# Reading a minibinder's interface with a PilZ domain

The surface this binder covers is a patch of strands, with neighbouring loops and helical segments, where hydrophobic side chains lie among many acidic ones. It belongs to a PilZ domain protein from Paraliobacillus. The binder is a 64-residue miniprotein with three helices.

Target sequence: MRYRRQESLRYQFPKPINGTFVILIDNIEQDKLHRSDAGNLQIIDLSPGGMKIGTDLDLPLDKKNYLLEISFMLGQEKVKMTGTIVWKKKRISGYYYGIEGLESEEKEQEIIDILKKLHLNEKKEEDS

Starting binder sequence: EEESRAILIFRIRRLYRRYAEQQGIDPDSDDFENFRDAVDYALSRMPVSQLQAMKEFLRKLLRQ

A model of the two together, with the target as the first chain:
């Protein structure tokens, strides 16, 4: 199987990036979306449609009534992704989560542009 | 106060899945997969105003 362009754009950070998140909990009966207080997490990798994160918070994978709004900085670039948990892995300390983004094509293109810059800078370091 | 596209799509997904369950349809079944994919594709291309209208429409359907 040949690997596709999306995987080549995935960027694993040399050190995890510190970021914040808010849990958004949907209540269909009351037509309300509850926002949690902000929490801290680490972003381990980023792709146009998702990310891998780390946190000490134990989030239920089987409950489907919430999503995460995640924010972090890459240099001067602000990155924000809202999405759902698609997998969960327990670690010695805390948890890793895979996040599938629910962003528009326009938002994904912004992330693609950021990822291309990251890959180009990494390539320049290798060539010099 | 404006909900983002991502939030609207998430909430719409939950509403149509609950409506399917009310109609006796398992929204996670393999038989329903093509419908889920078609809806997800359509939602991804809708402007926010249409997403808002769809959410309100689905809420009305659920109250019946």
């Amino acid at each position: 199987m040949r690997y596709r362009r999306q995987e080549s754009l995935r960027y694993q950070f040399p050190k995890p990036i510190n970021g914040t998140f808010v849990i958004l909990i949907d209540n269909i009966e009351q037509d309300k979306l509850h926002r949690s207080d902000a929490g801290n997490l680490q972003i381990i990798d980023l792709s146009p449609g998702g990310m891998k994160i780390g946190t000490d918070l134990d989030l239920p994978l089987d409950k489907k009534n919430y999503l995460l709004e995640i924010s972090f900085m890459l240099g001067q670039e602000k990155v924000k992704m809202t999405g759902t948990i698609v997998w969960k892995k327990k670690r010695i300390s805390g948890y890793y989560y895979g996040i599938e983004g629910l962003e528009s094509e326009e938002k994904e293109q912004e992330i693609i542009d950021i990822l291309k810059k990251l890959h180009l800078n990494e390539k320049k370091e290798e060539d010099s | 106060e404006e909900e983002s596209r991502a939030i609207l799509i998430f909430r719409i997904r939950r509403l149509y899945r609950r409506y399917a369950e009310q109609q006796g349809i398992d929204p996670d079944s393999d038989d329903f997969e093509n419908f889920r994919d078609a809806v997800d594709y359509a939602l991804s291309r809708m402007p926010v105003s249409q997403l808002q209208a769809m959410k309100e429409f689905l809420r009305k359907l659920l109250r019946q």

Every structure and every shift in binding described here comes from computation, not from measurement. Each design is made from, and compared with, the best one so far, called the template.

## Helix 1 and its partners on the target

Binder Arg11, in helix 1, packs against target Asp26 and Leu33 and forms salt bridges with Asp26 and Asp31. What happens with R11W?

Prediction: The design is less likely to bind, by the model, and the template stays. Trp11 spreads over target Leu24, Ile25, Asp26, Leu33, Asn65, Tyr66 and Leu67, but the binder shifts, and its Arg5, Ala6 and Ile7 each lose a former partner. Binder Arg59 picks up a salt bridge to target Asp26. Even so, the broader packing apparently cannot repay the loss of Arg11's charge pairs and the altered fit.

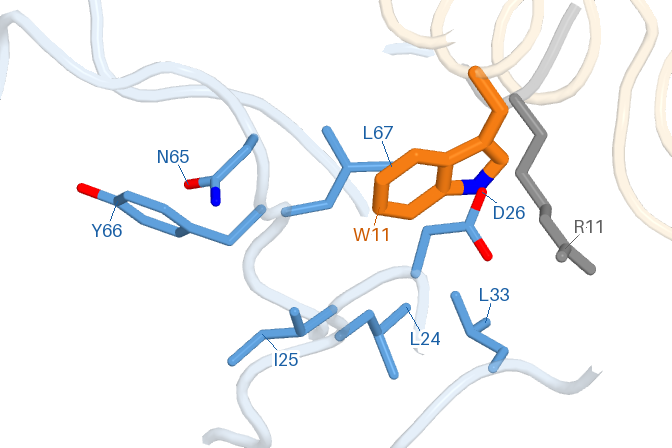
Close-up of R11W with target Leu24, Asp26, Leu33 and Asn65 to Leu67; the old side chain is gray, the new one orange and the target's residues blue. Here and below, any dashes link polar atoms that lie close in one sampled model; some don't hold up in repeat predictions, and the text doesn't count them.

Near the start of the same helix, binder Arg5 rests against target Ser104. How does reversing its charge with R5D fare?

Prediction: The change is predicted to be tolerated, with no clear gain, so the template is kept. Asp5 hydrogen-bonds to the side chain and backbone of target Ser104, but also sits close to the like charge of Glu103. Attraction and repulsion may roughly cancel.

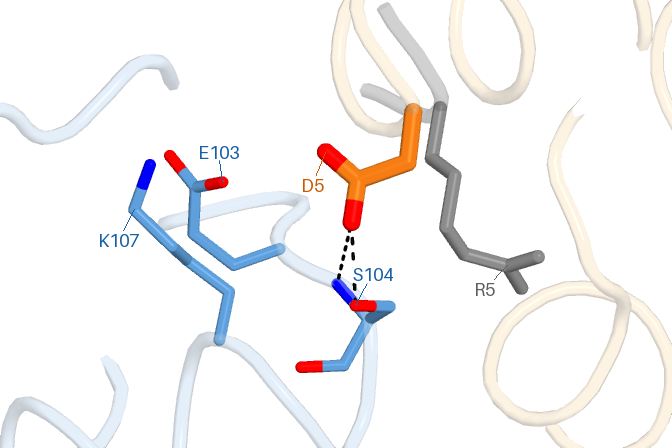
Close-up of R5D with target Glu103, Ser104 and Lys107.

Binder Phe10 lies against target Asn65, Tyr66, Leu67, Thr84 and Leu102, while its neighbour Arg11 pairs with target Asp26 and Asp31. What follows from F10L/R11Y?

Prediction: The pair is strongly disfavored by the calculation and is dropped. The binder has no reliable placement, so no new contacts can be described. Shrinking the aromatic side chain while removing the adjacent positive charge plausibly undermines the centre of the interface, though the two effects cannot be separated.

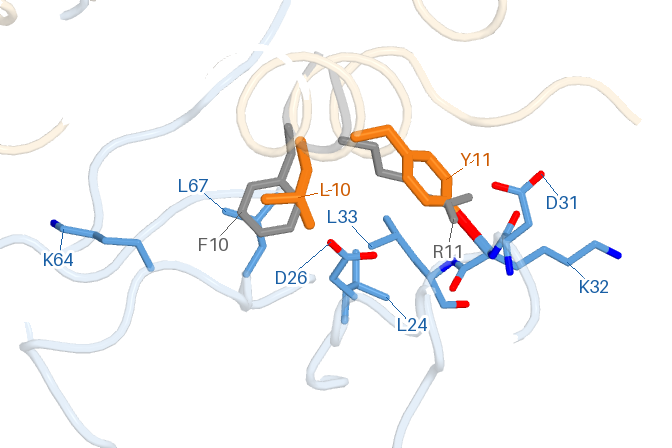
Close-up of F10L/R11Y with target Leu24, Asp26, Asp31, Leu33 and Leu67.

Further along helix 1, binder Leu15 packs against target Ile28. What does L15Y do?

Prediction: This design underperforms in silico, leaving the template in place. Tyr15 still touches target Ile28 and adds a hydrogen bond to Asp31, but binder Arg59 loses its hydrogen bond to the Ile28 backbone. The larger ring may crowd a spot that leucine and arginine share comfortably.

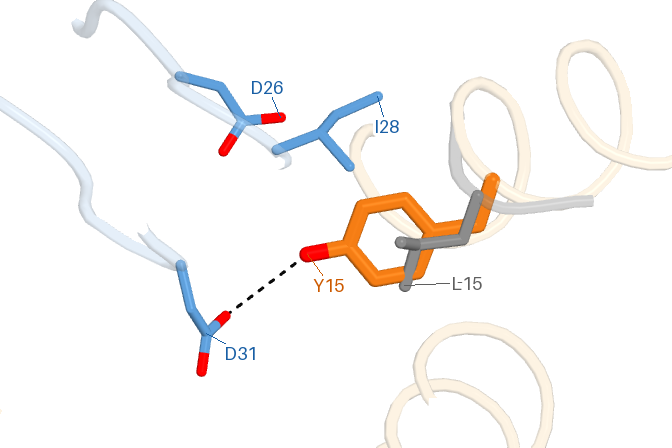
Close-up of L15Y with target Asp26, Ile28 and Asp31.

Binder Ala6 sits against target Thr82 and Leu102, whereas binder Glu56, in helix 3, has no lasting contact with the target. How does A6P/E56A compare?

Prediction: Predicted affinity rises, and this design becomes the template. Pro6 keeps the same partners, and Ala56 stays clear of the target, so the contacts do not explain the gain. Proline can be accommodated near the start of a helix and may fit snugly here, while losing Glu56 could ease repulsion from an acidic surface. Neither change is tested alone.

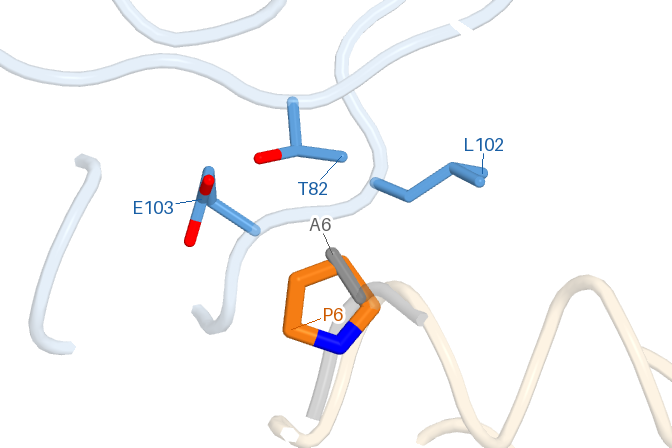
Close-up of A6P with target Thr82, Leu102 and Glu103.

In this template, binder Arg5 only grazes target Ser104, binder Ile7 packs against target Leu24 and Leu33, and Leu58 in helix 3 has no regular partner on the target. What comes of R5S/I7T/L58M?

Prediction: The combination is favored by the calculation and is carried forward. Ser5 still just brushes target Ser104, Thr7 keeps Leu33 but gives up Leu24, and Met58 makes no persistent contact. Elsewhere, binder Arg11 gains a hydrogen bond to the backbone of target Asp31, and the backbones of binder Ser44 and target Glu105 become hydrogen-bonded. Smaller side chains may let the binder settle more closely, but no single change can take the credit.

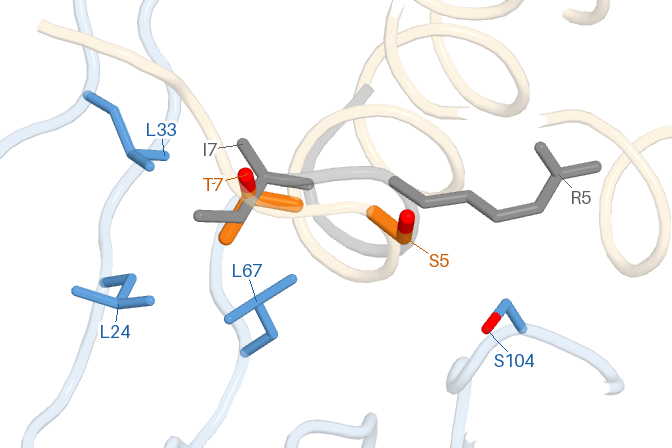
Close-up of R5S/I7T with target Leu24, Leu33, Leu67 and Ser104.

## Along helix 2

Binder Ser44 meets the target through that backbone hydrogen bond with Glu105. What is the effect of S44K?

Prediction: The design is more likely to bind, by the model, and takes over as the template. Lys44 preserves the backbone bond and adds packing against target Leu102 and Ser104. Binder Arg13 also gains a salt bridge to target Glu100, and binder Arg14 a hydrogen bond to the backbone of target Asp26. Lysine probably suits this place because its long stem can lie along the loop while its positive tip complements the surrounding glutamates.

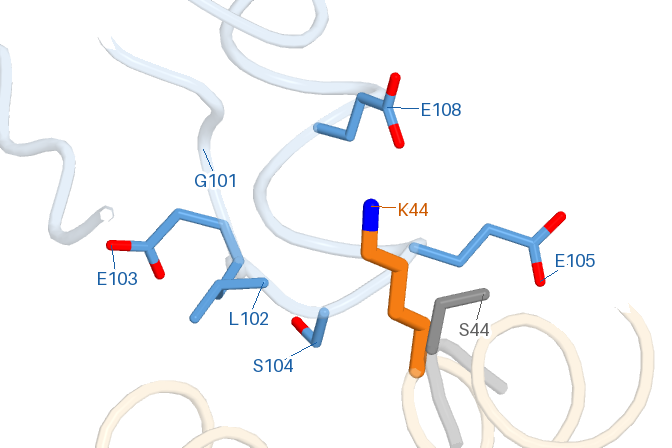
Close-up of S44K with target Gly101 to Glu105 and Glu108.

One turn earlier in the helix, binder Asp40 holds no steady contact with the target. Where does D40T lead?

Prediction: The change is predicted to be advantageous and joins the template. Thr40 touches target Glu100 and Leu102 only lightly. With so little new packing, the likelier benefit is the removal of a negative charge near Glu100.

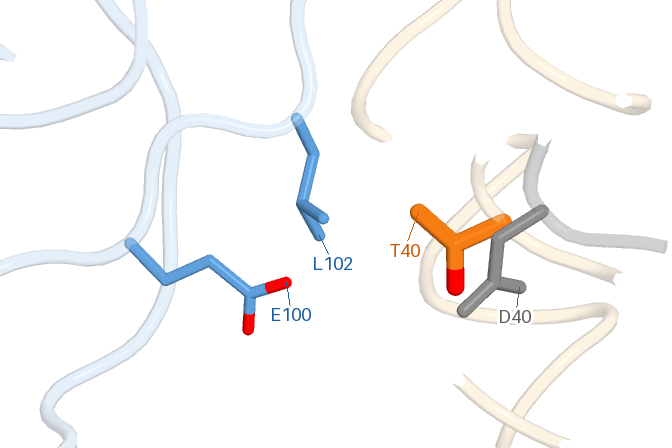
Close-up of D40T with target Glu100 and Leu102.

Binder Asn34, also in helix 2, has no consistent partner on the target. What does N34D bring?

Prediction: Predicted affinity holds about level, and the template is retained. Asp34 forms a salt bridge with target Arg2, but a charge pair at the end of a chain, probably mobile and exposed to water, may be worth little.

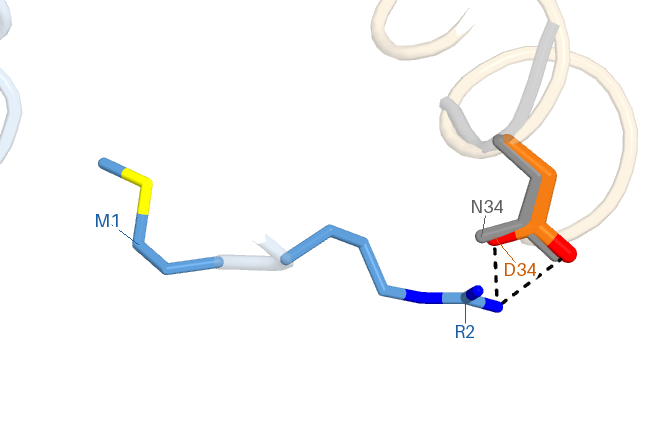
Close-up of N34D with target Met1 and Arg2.

Binder Tyr41 makes no sustained contact with the target. How does the smaller side chain of Y41L fare?

Prediction: It performs on a par with the template in silico and is not adopted. Leu41 does not engage the target either, which suggests that the interface does not depend on this aromatic ring.

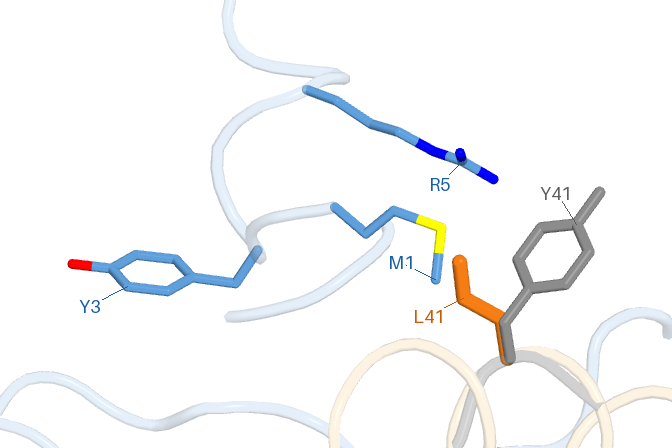
Close-up of Y41L with target Met1, Tyr3 and Arg5.

Binder Asp30, early in helix 2, lies away from the target. What happens with D30E?

Prediction: The calculation shows no real preference, so Asp30 stays. Glu30 carries the same charge on a slightly longer side chain and remains out of reach of the target.

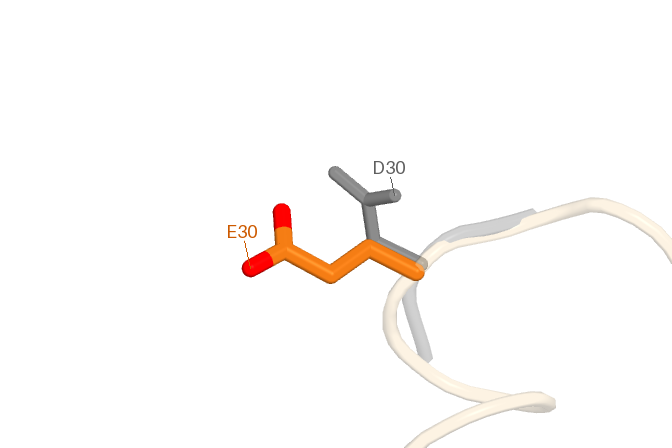
Close-up of D30E, with no target residue near enough to be drawn.

## The binder's N terminus and helices 2 and 3

Neither binder Glu1, at the N terminus, nor binder Asn34 is in regular contact with the target. What does E1Q/N34D do?

Prediction: The design is about as likely to bind as the template, by the model, and is set aside. Neither new residue holds a contact. The salt bridge between binder Asp34 and target Arg2 does not recur, hinting that it is a fragile one.

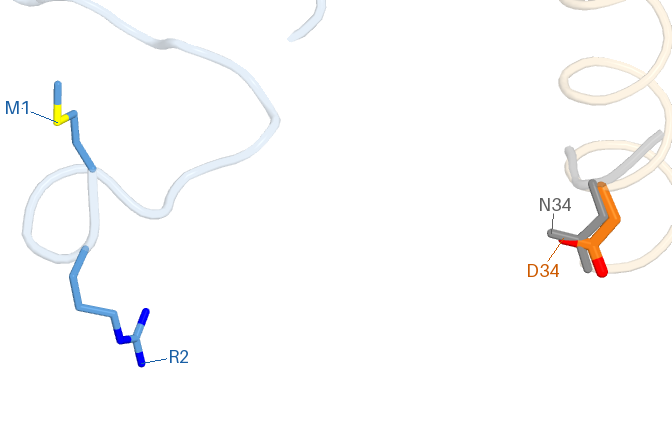
Close-up of N34D with target Met1 and Arg2.

What about E1Q alone, which removes the side-chain charge of binder Glu1, a residue with no target partner?

Prediction: Predicted affinity is essentially unchanged, and so the template stands. Gln1 is also free of the target. This charge is presumably too distant from the acidic surface to matter.

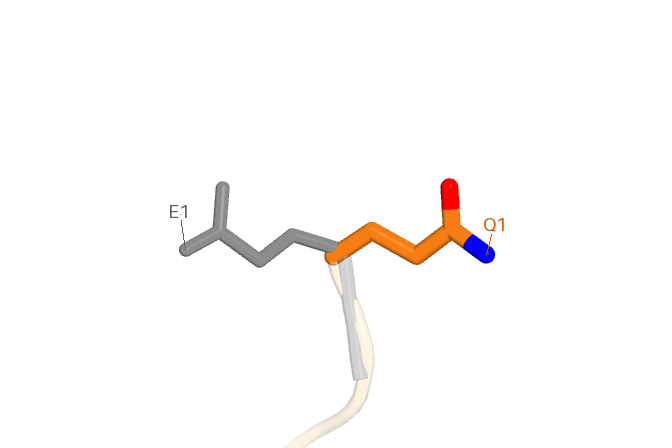
Close-up of E1Q, with no target residue near enough to be drawn.

Binder Gln52, in helix 3, does not engage the target. How does adding a negative charge with Q52E turn out?

Prediction: The change is predicted to be tolerated but offers no advantage, and it is not kept. Glu52 finds no partner and is probably too far away to be repelled much. Binder Phe10 gains a contact with target Asp26, without evident benefit.

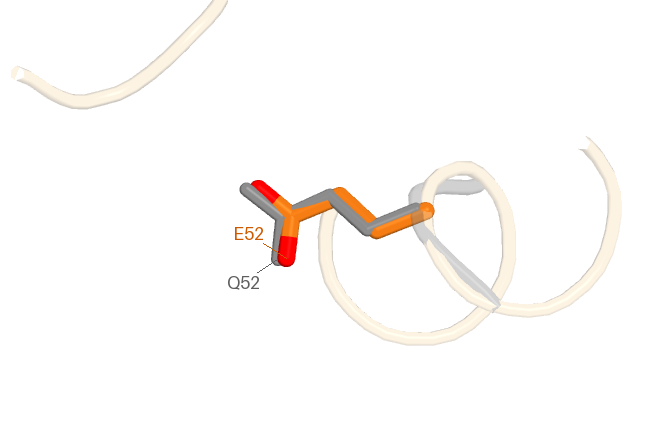
Close-up of Q52E, with no target residue near enough to be drawn.

Back in helix 2, binder Ala38 has no stable contact with the target. What results from the bulkier A38V?

Prediction: The design matches the template in silico and does not replace it. Val38 forms no lasting contact, so its extra hydrophobic surface seems to go unused at the interface.

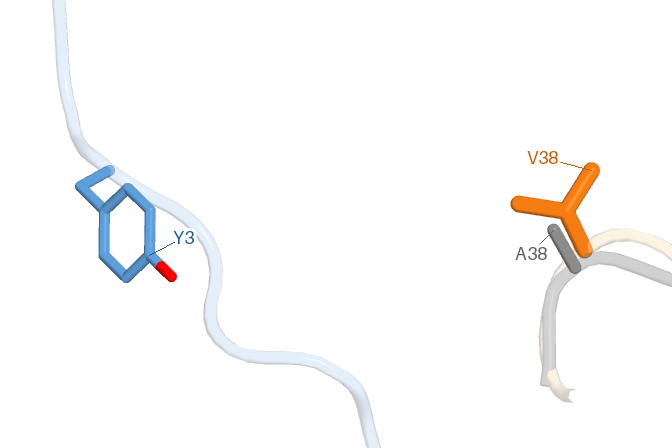
Close-up of A38V with target Tyr3.

Binder Asn34 and Gln52 both lack target partners in the template. What happens when they turn acidic together in N34D/Q52E?

Prediction: The calculation neither favors nor disfavors the pair, and the template remains. Neither new side chain holds on to the target, although binder Phe10 again touches target Asp26. Two changes that look neutral separately also look neutral together.

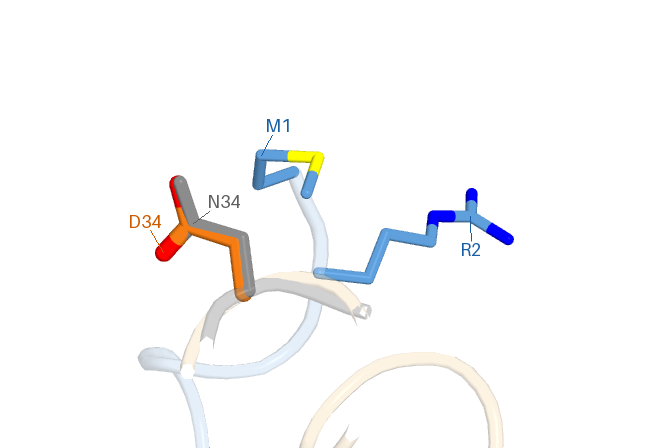
Close-up of N34D with target Met1 and Arg2.

## The interface as a whole

The best design overall is the template that emerged from D40T, carrying R5S/A6P/I7T/D40T/S44K/E56A/L58M. It is far more likely to bind than the starting design, by the model, and its interface is predicted with confidence.

Final binder sequence: EEESSPTLIFRIRRLYRRYAEQQGIDPDSDDFENFRDAVTYALKRMPVSQLQAMKAFMRKLLRQ

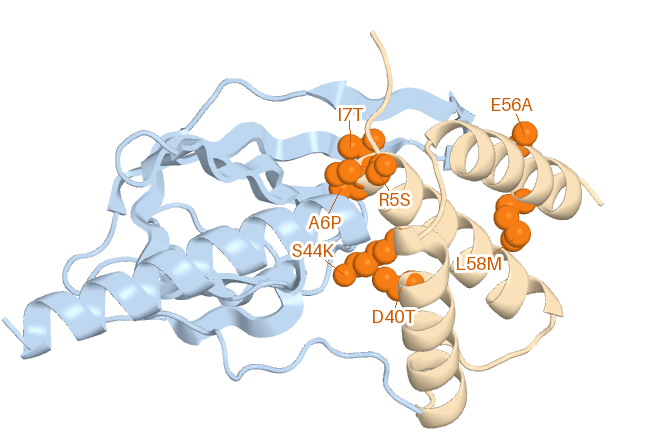
The whole final complex, with the target pale blue, the binder pale orange and the side chains that differ from the start shown as orange spheres.

The predictions favor a hydrophobic centre on helix 1, bordered by positive charge. Binder Phe10 covers the target's strands around Tyr66, Leu67 and Thr84. Compact side chains fill in around it: binder Pro6 and Ile9 against target Leu102, binder Thr7 against target Leu33, and binder Leu15 against target Ile28.

Long basic side chains suit the acidic rim. On one side, binder Arg11, Arg14, Arg18, Lys55 and Arg59 pair with target Asp26, Glu29 and Asp31. On the other, binder Arg13, Lys44 and Arg45 pair with target Glu100, Glu108 and Glu105, respectively, and Lys44 also lies along the target's loop. Many of these residues are never varied, so their roles rest on modelled contacts alone.

The predictions argue against aromatic replacements at binder positions 11 and 15, against giving up Phe10 and Arg11 together, and against aspartate at position 40, where neutral threonine does better. The changes tried at positions 1, 30, 34, 38, 41 and 52 make little difference. What the calculation favors is a close fit for helix 1, with Phe10 in place and positive charges reaching the acidic residues on both sides.